Designing a nanobody for a helical face of a DUF2470 domain-containing protein

What does this binding site ask of a binder? The target is a DUF2470 domain-containing protein from Longimonas sp., and the site is a surface built from helices. Greasy side chains sit there among histidines and charged residues, so a binder has to cover nonpolar surface while also answering charge and polarity. The binder is a nanobody, a single antibody domain that reaches its target mainly through three loops, CDR1, CDR2 and CDR3. All structures here are computed, and each change in binding reflects how a structure prediction model scores that variant's interface; nothing is measured. Both chains are numbered sequentially from their first residue, not by an antibody scheme.

The target's sequence: MSFTSAAPRIINHMNEDHADALRLYVRAFSDAVPNGPVRMTGINADTMTLHLASSDTTVRIPFDPPLESADDAHMRLVQMVQEARATLDEQSTSPS

The starting nanobody's sequence: QVQLVESGGGLVQPGRSLRLSCAASGYTISNATMAWYRQAPGKQRELVASIDSENWTAYADSVKGRFTISRDNGKNTVYLQMNSLKPEDTAVYYCNVVYENYWGQGTQVTVSS

Computed backbone of the complex, before any changes:
Amino acid sequence: MSFTSAAPRIINHMNEDHADALRLYVRAFSDAVPNGPVRMTGINADTMTLHLASSDTTVRIPFDPPLESADDAHMRLVQMVQEARATLDEQSTSPS
Amino acid sequence: QVQLVESGGGLVQPGRSLRLSCAASGYTISNATMAWYRQAPGKQRELVASIDSENWTAYADSVKGRFTISRDNGKNTVYLQMNSLKPEDTAVYYCNVVYENYWGQGTQVTVSS
């Protein structure tokens, strides 16, 4: 299945069921701070594209290595949420 | 409270099969993305297989064609069928509710002569 055919399904699934994960990806893999809803607006072999509603900005997060197929996207998104959690644990600070 | 309880691990000879089960309580898995991870001694935990709420499955290259993830929403249970087991499959296998970050205690699988 091509990415063109699969991308709408992946986008809808992440937006409907896993919006909290999208916020984690932004926090862990970009310099942006998501102060509101985050929606996936694009995905291809090289990047996922996330829209931050509060700042009306777009964040592109690369897949490294690039995805080989649309089936790999599910596996990679699962891997990346755990990577995001580990990264954020290492970088967390207590506000004072 | 959420619990995931893995079962079905054990000691088996190379080439044999095992079926792991992960029974969830306190959480309904029907809309969840579920995964199996494994961790061998001295190695990092690695993702083995995942299945989403619409039964789209994905596998690590090392297990493709040999392992099958499935779910039974009526029993609130996820399975990992492990065929053609190799010594390299020896690990503790963990069930995970991916995006909610719930984990089971793990079940040991040992593949040895």

How does the starting design sit on the target? In CDR2, Asp52 and Glu54 form salt bridges with the target's Arg9, while Trp56 covers Met1, Arg9, Asp71 and His74 and hydrogen-bonds to Asp71. In CDR3, Val98 rests on Val78, Tyr99 reaches Met14, His18, Ala21 and Val81, and the backbones of both hydrogen-bond to Arg85. Asn101 hydrogen-bonds to Gln82. Framework Leu47 adds contact with Met75, Val78 and Gln79. This design is the first parent, and each step below is compared with the parent of the moment.

What happens when Ala35Gly in CDR1 is joined by Ala58Lys in CDR2? The result is a large predicted loss, and the parent stays. Ala35 has no lasting contact with the target, whereas Ala58 sits against the target's Met75. The model cannot place the variant reliably, so its new contacts can't be read. Lysine's length and charge probably suit the space beside Met75 poorly, but the two mutations are not separated.

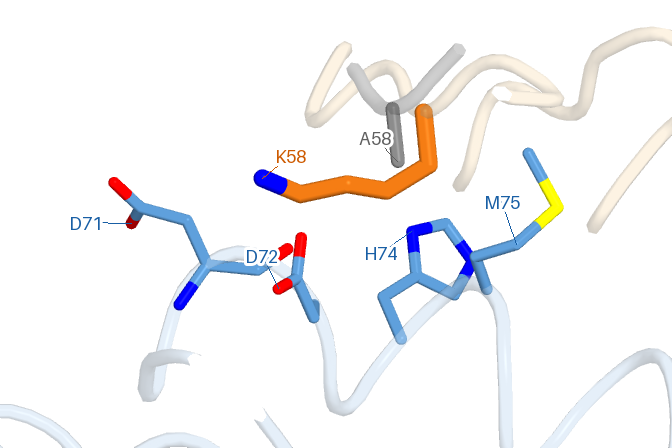
Close-up of Ala58Lys with the target's Asp71, Asp72, His74 and Met75; the old side chain is gray, the new one orange and the target's residues blue. Each close-up shows one of several predicted models, with close polar atoms joined by dashes; the text counts only contacts that most of the models share.

Can the main contact residues be swapped for others, with Trp56His in CDR2 and Val98Ile and Tyr99Leu in CDR3? Predicted affinity falls a long way, and the parent is kept. Trp56 and Tyr99 both cover several target residues, and Val98 lies on Val78. Histidine and leucine are smaller than the aromatic residues they replace, which may cost coverage. With no dependable placement for the variant, the share of each mutation stays unknown.

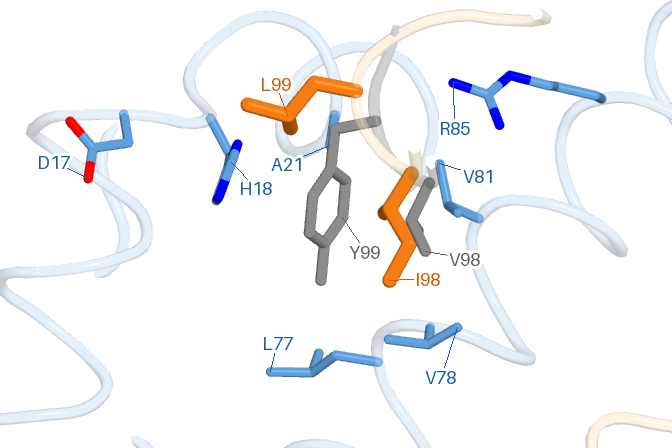
Close-up of Tyr99Leu and Val98Ile, laid onto the earlier design's pose, with the target's Asp17, His18, Ala21, Leu77, Val78, Val81 and Arg85.

What do Ala32Ser and Thr33Ala in CDR1 do together with Asn101Asp in CDR3? They bring another large predicted loss, so the parent does not change. Ala32 makes no steady contact, Thr33 only brushes His13, His18 and Val78, and Asn101 hydrogen-bonds to Gln82 and lies against Arg85. An acid near Arg85 looks reasonable on charge alone. The variant's position is too uncertain to show which mutation does the harm.

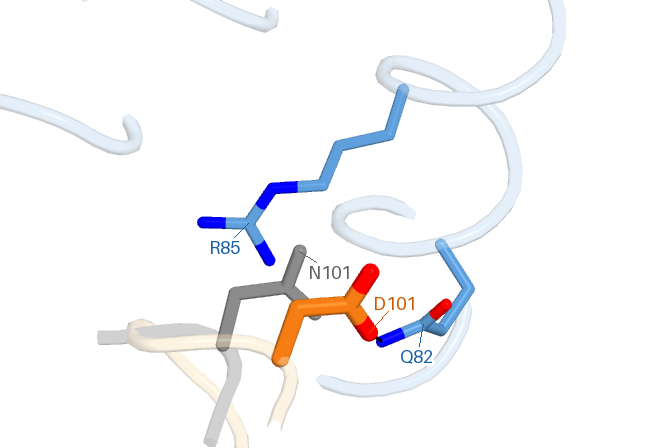
Close-up of Asn101Asp with the target's Gln82 and Arg85.

How does the site take Asn31Asp in CDR1, Ser50Asn in CDR2 and Val98Arg in CDR3? Badly, with a large drop in predicted affinity, and the parent remains. Asn31 lightly touches Asp17, Ser50 lightly touches Met75 and Val78, and Val98 covers Val78. Arg98 would put a positive charge where a greasy side chain meets Val78, close to the target's own Arg85, and that is a likely part of the trouble. The model gives no trustworthy pose to confirm it.

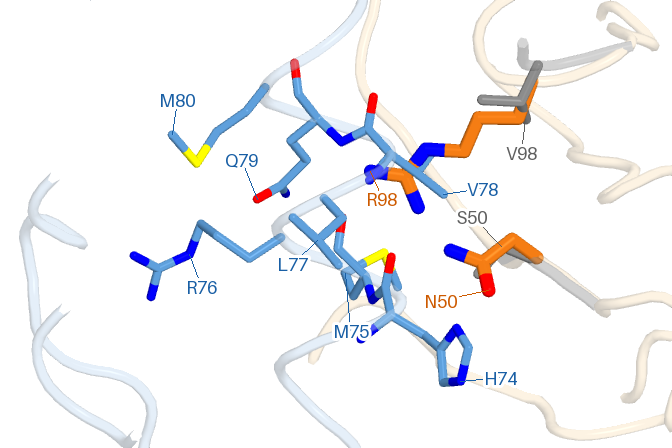
Close-up of Val98Arg and Ser50Asn, laid onto the earlier design's pose, with the target's His74, Met75, Arg76, Leu77, Val78, Gln79 and Met80.

What if Asn31Gly in CDR1 is paired with Val98Pro in CDR3? This step gives a plain predicted gain, and the double mutant becomes the parent. Gly31 no longer touches Asp17, a slight contact to lose. Pro98 still rests on Val78 and keeps its backbone hydrogen bond to Arg85, perhaps because proline is also nonpolar. Elsewhere, Ala58 now meets Asp71 and Tyr99 meets Val78. Which of the two mutations helps is not shown.

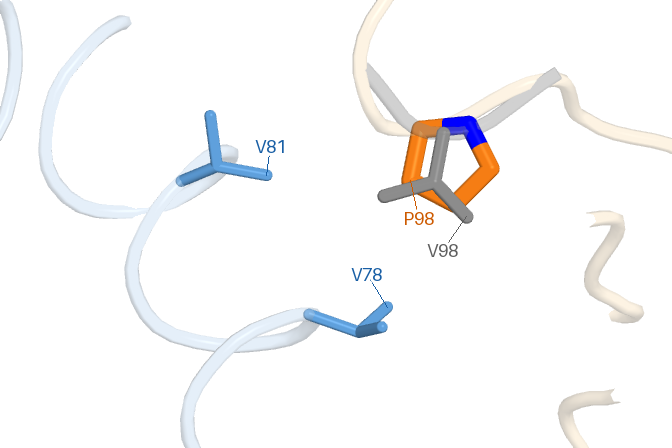
Close-up of Val98Pro with the target's Val78 and Val81.

Does it matter if position 31 goes back, through Gly31Asn, while Thr33Ala and Asn101Lys are added? The combination suffers a large predicted loss, and the parent holds. Gly31 has no steady contact, Thr33 grazes His13, His18, His74 and Val78, and Asn101 lies against Arg85. Lys101 would set one positive charge near another, a plausible source of strain. Because the variant has no reliable pose, neither that idea nor the effect of the other two mutations can be checked.

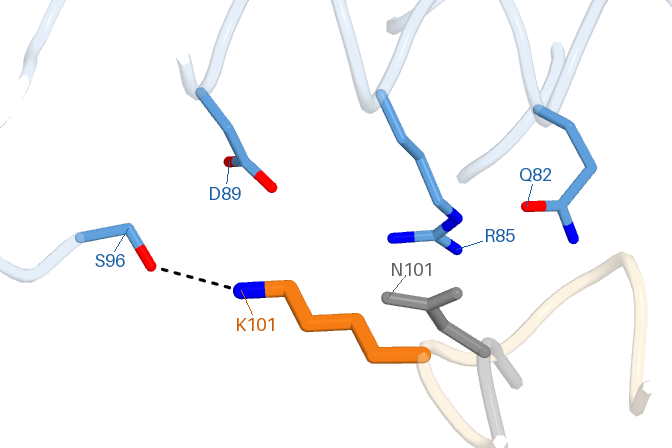
Close-up of Asn101Lys with the target's Gln82, Arg85, Asp89 and Ser96.

Would a longer, greasier side chain at Thr33Met work alongside an acid at Asn101Glu? Predicted affinity drops sharply, and the parent is unchanged. Thr33 is small and polar, with light contacts to three histidines and Val78; methionine is larger and has no hydroxyl, which may suit that setting less well. Glu101 has a charge opposite to that of Arg85, so charge gives no obvious reason to blame it. The model's placement is too unsure to say more.

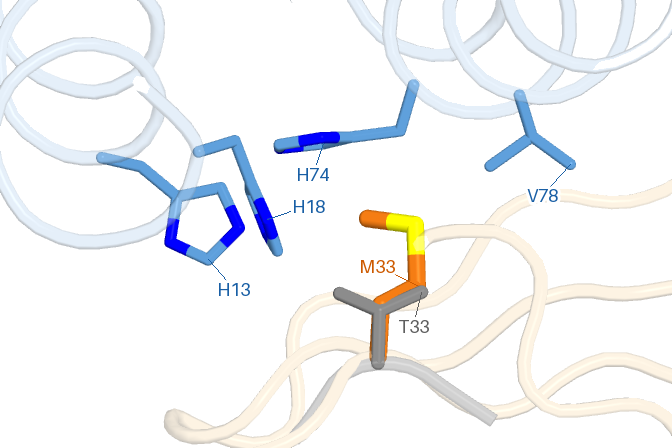
Close-up of Thr33Met with the target's His13, His18, His74 and Val78.

What follows from changing both CDR2 and CDR3 with Ser50Arg, Glu54Thr and Tyr99Glu? A large predicted loss follows, and the parent carries on. In the parent, Ser50 hydrogen-bonds to His74, Glu54 holds a salt bridge with Arg9, and Tyr99 covers Met14, His18, Ala21, Val78 and Val81. Threonine has no charge, so it cannot keep the bridge to Arg9, which probably hurts. The three mutations arrive together and the variant's pose is unreliable, so the loss can't be divided among them.

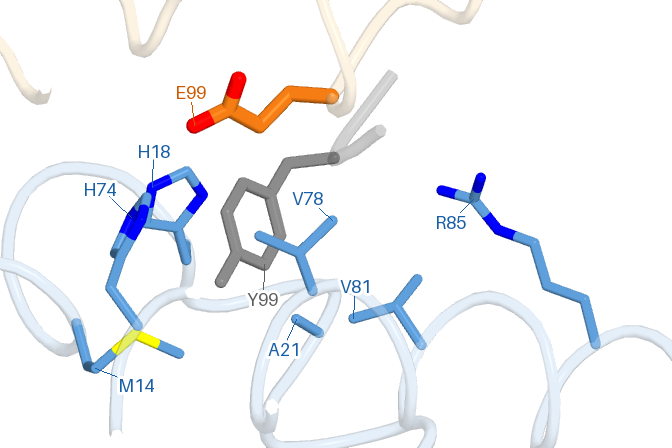
Close-up of Tyr99Glu with the target's Met14, His18, Ala21, His74, Val78, Val81 and Arg85.

What does Thr33Ile do on its own? It causes a large predicted loss, so the parent stays in place. This time the effect belongs to a single mutation in CDR1. Isoleucine is about as compact as a side chain can be while still being greasier than threonine, but it lacks the hydroxyl. Beside His13, His18 and His74, that lost polarity is the likeliest reason, though the parent's contacts here are light and the variant is not placed with confidence.

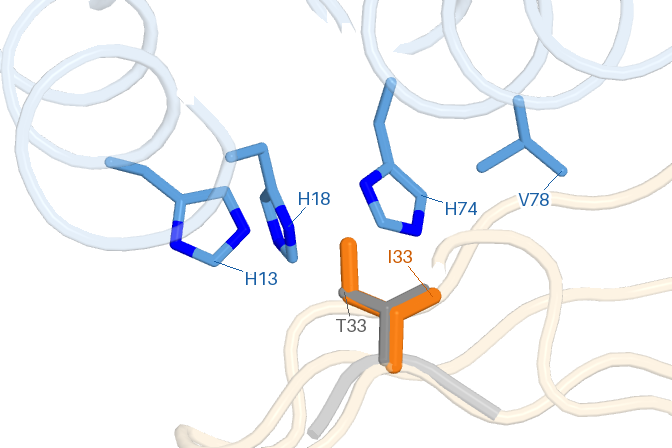
Close-up of Thr33Ile with the target's His13, His18, His74 and Val78.

And Pro98Asp alone? Again the predicted loss is large, and the parent is retained. Pro98 lies against Val78 in the middle of the CDR3 contact, with its backbone hydrogen-bonded to Arg85. Aspartate brings a negative charge to a spot that has held nonpolar side chains, and a charge facing Val78 is probably unwelcome. No firm pose exists for the variant, so what becomes of the backbone hydrogen bond is unknown.

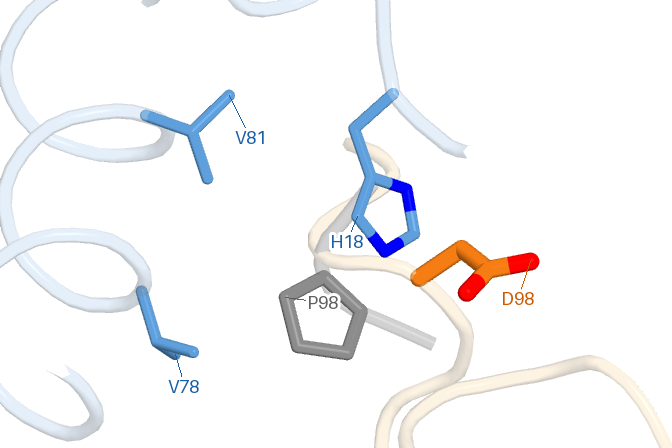
Close-up of Pro98Asp, laid onto the earlier design's pose, with the target's His18, Val78 and Val81.

Does Asn101Asp behave differently when it is tested by itself? It leaves predicted affinity about level, and the parent is not replaced. Asp101 lies against Arg85 just as Asn101 does. The two side chains are close in size, which may be why the swap is tolerated. In this parent, then, an acid at position 101 is acceptable but earns nothing, which makes it a less likely culprit in the earlier triple mutation, though that one was made in a different parent.

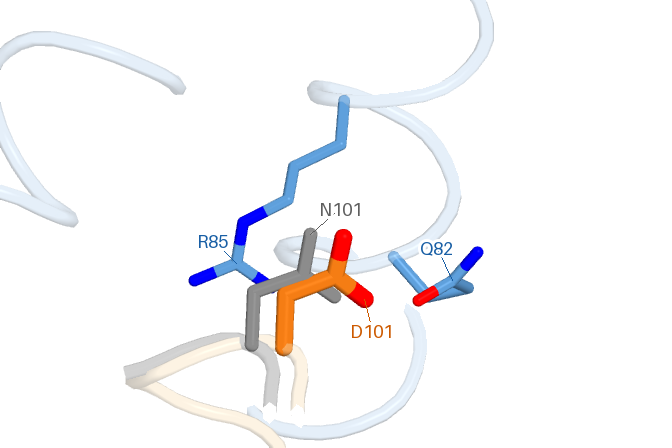
Close-up of Asn101Asp with the target's Gln82 and Arg85.

Can trimming a CDR2 side chain matter, as in Thr57Ala? Yes: the model predicts a plain gain, and Ala57 joins the parent. Thr57 only grazes Asp71 and His74, and Ala57 keeps just the light touch on Asp71. Nothing new is gained at the interface, so the contacts do not explain the improvement. What can be said is that the threonine side chain is not needed here.

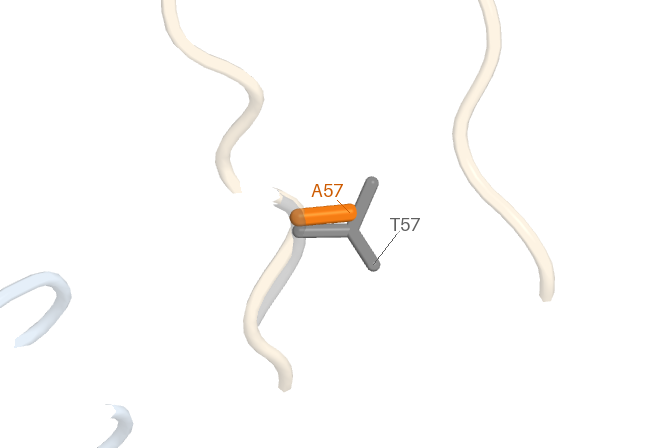
Close-up of Thr57Ala, where no target residue is close enough to be drawn.

What if position 98 returns to its first residue with Pro98Val, together with Thr33Ala and Asn101Arg? The outcome is a large predicted loss, and the parent survives. This variant can be read. Arg101 forms a salt bridge with Asp89 but also crowds Arg85 with a like charge, a probable cost. Ser50 gains contact with Val78, Asp52 with His13, and Ser53 a hydrogen bond to Asp17. Against that, Glu54 loses its salt bridge with Arg9, Val98 lacks the backbone hydrogen bond to Arg85, Tyr99 leaves Val78, and Ala33 touches only His18. The blame cannot be assigned to one mutation.

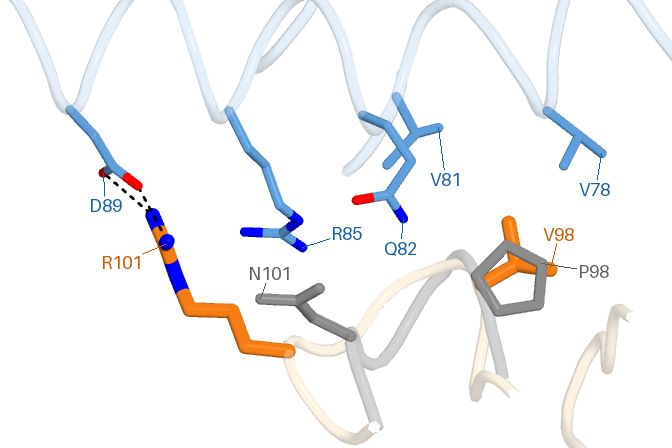
Close-up of Pro98Val and Asn101Arg with the target's Val78, Val81, Gln82, Arg85 and Asp89.

How does CDR2 respond to Ile51Pro and Ala58Leu? With a large fall in predicted affinity, leaving the parent as it was. Ile51 barely reaches His74, while Ala58 fits against Asp71, His74 and Met75. Leucine is greasy like alanine but bulkier, so size may be the problem at 58; proline could also disturb the loop. The unreliable pose leaves both possibilities open.

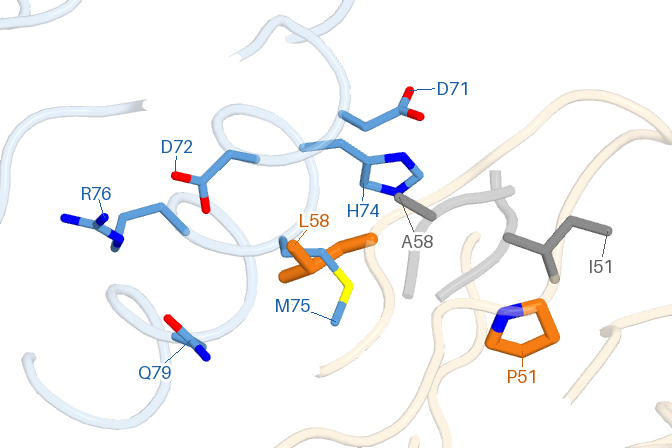
Close-up of Ala58Leu and Ile51Pro, laid onto the earlier design's pose, with the target's Asp71, Asp72, His74, Met75, Arg76 and Gln79.

What comes of Asp52Phe in CDR2 with Pro98Val and Tyr99Arg in CDR3? A plain predicted gain, and the triple mutant becomes the parent. Asp52 gives up its salt bridge with Arg9, which Glu54 still holds, and Phe52 lies against His13 and His74, where an aromatic side chain plausibly suits the histidines. Val98 touches His18 as well as Val78 and keeps its backbone hydrogen bond to Arg85. Arg99 loses all of Tyr99's side-chain coverage and keeps only the backbone hydrogen bond. Thr33 now hydrogen-bonds to His13 and His18. The mutations are not tested apart.

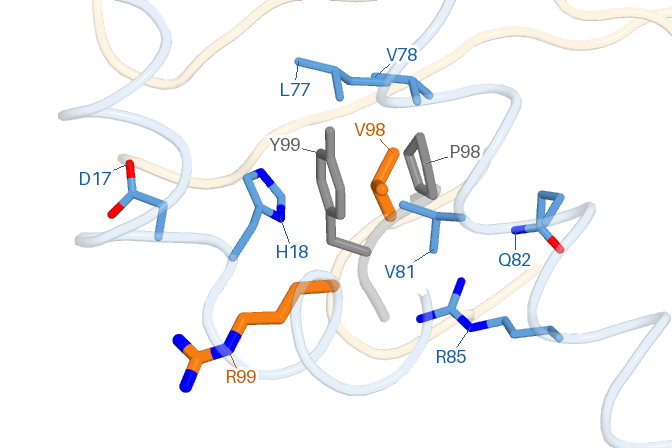
Close-up of Tyr99Arg and Pro98Val with the target's Asp17, His18, Leu77, Val78, Val81, Gln82 and Arg85.

Is there room for larger side chains, with Ala58Asn, Val98Met and Arg99Trp? Predicted affinity falls heavily, and the parent stands. Ala58 and Val98 are both compact residues in close contact with the target, and each replacement is bigger, so crowding is a fair guess. Arg99 touches the target only through its backbone, which leaves the effect of tryptophan hard to foresee. No confident placement is available to settle it.

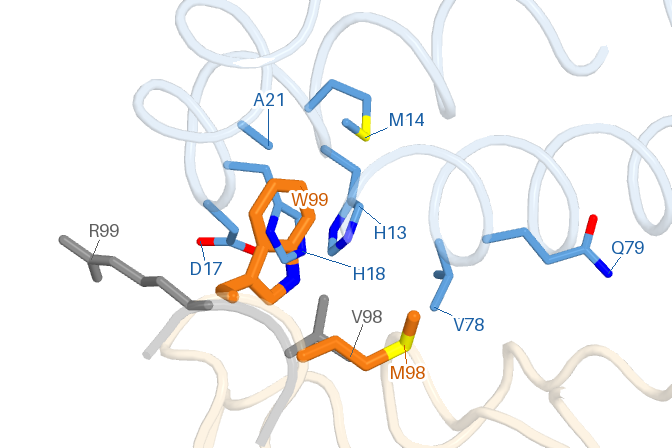
Close-up of Arg99Trp and Val98Met, laid onto the earlier design's pose, with the target's His13, Met14, Asp17, His18, Ala21, Val78 and Gln79.

Can leucine stand in for the aromatic ring in Phe52Leu, with Asn101His alongside? The pair takes a large predicted loss, and the parent is kept. Leu52 still meets His13 but no longer His74, in line with a smaller side chain that has no ring. His101 keeps its contacts with Arg85 but drops the hydrogen bond to Gln82, and Thr33 no longer lies against His18. Each mutation loses something, so neither can be singled out.

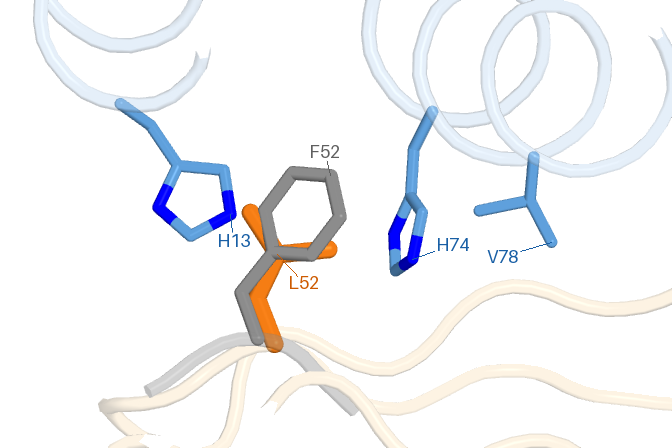
Close-up of Phe52Leu with the target's His13, His74 and Val78.

What do Trp56Lys and Ala58Gln do to CDR2? They produce a large predicted loss, and the parent remains. Trp56 had covered Arg9, Ile10, Ala70 and His74 and hydrogen-bonded to Asp71; Lys56 has no steady contact at all. Lysine lacks the broad aromatic surface, the likely main cost. Gln58 does gain a hydrogen bond to the backbone of Asp71 and stays against His74 and Met75, yet this does not rescue the pair. Val98 also loses its contact with His18.

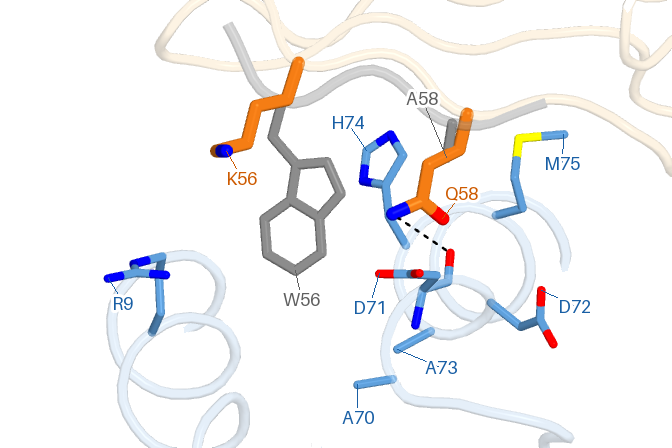
Close-up of Ala58Gln and Trp56Lys with the target's Arg9, Ala70, Asp71, Asp72, Ala73, His74 and Met75.

And Thr33Ala, Ala58Phe and Asn101Lys, all at once? The predicted loss is large, and the parent is not displaced. Thr33 had hydrogen bonds to His13 and His18, and alanine has no hydroxyl with which to keep them. Phe58 is far bulkier than alanine, and Lys101 brings a positive charge towards Arg85. Any of these could contribute, but the model offers no dependable pose to tell them apart.

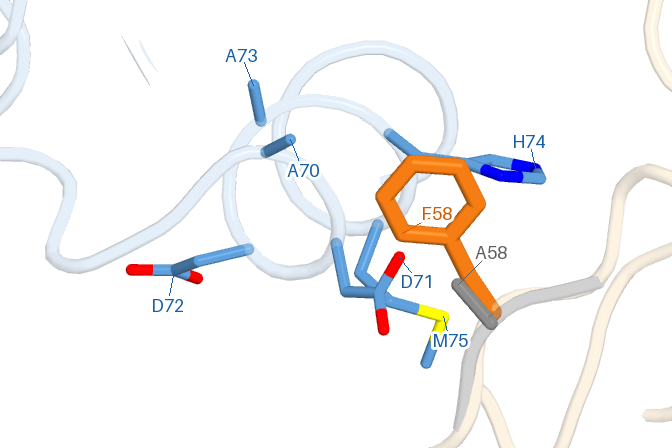
Close-up of Ala58Phe, laid onto the earlier design's pose, with the target's Ala70, Asp71, Asp72, Ala73, His74 and Met75.

Which design is the best overall? It is the parent that came from Asp52Phe, Pro98Val and Tyr99Arg. It differs from the start by Asn31Gly, Asp52Phe, Thr57Ala and Tyr99Arg, since position 98 is back to valine. Its predicted gain over the start is large, and the model places it with confidence.

The final nanobody's sequence: QVQLVESGGGLVQPGRSLRLSCAASGYTISGATMAWYRQAPGKQRELVASIFSENWAAYADSVKGRFTISRDNGKNTVYLQMNSLKPEDTAVYYCNVVRENYWGQGTQVTVSS

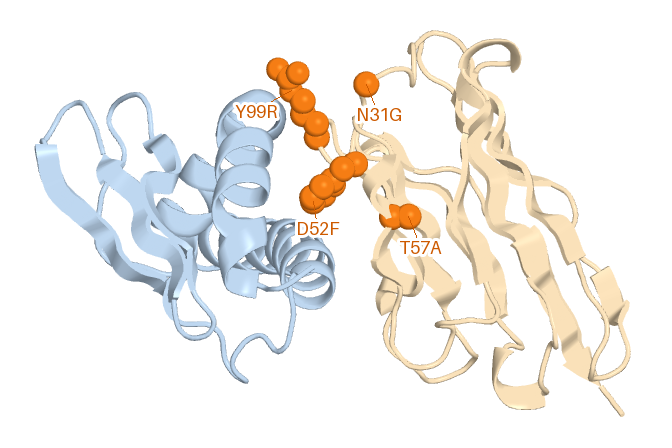
The whole final complex, with the target pale blue, the binder pale orange and the side chains that differ from the start shown as orange spheres.

What, then, does this target want from a binder? The predictions favor a small hydroxyl-bearing residue at 33, facing His13 and His18: isoleucine alone is costly, and every combination with alanine or methionine falls too. They favor a compact nonpolar residue at 98 against Val78. Valine and proline both appear in improved designs, aspartate alone is costly, and arginine, isoleucine and methionine appear only in losing combinations.

In CDR2, the predictions favor tryptophan at 56 for its broad contact and its hydrogen bond to Asp71, glutamate at 54 for Arg9, and alanine at 58, where every larger residue tried comes with a loss. Phenylalanine at 52 looks useful beside His13 and His74. These four lessons rest on combined mutations, so they are less certain. Alanine at 57 is favored on its own evidence, though for no visible reason.

At 101, asparagine or aspartate is acceptable near Arg85, while lysine and arginine are best avoided, with the caution that neither was tried alone. Position 99 is the least settled: arginine belongs to the best design, yet its side chain makes no listed contact.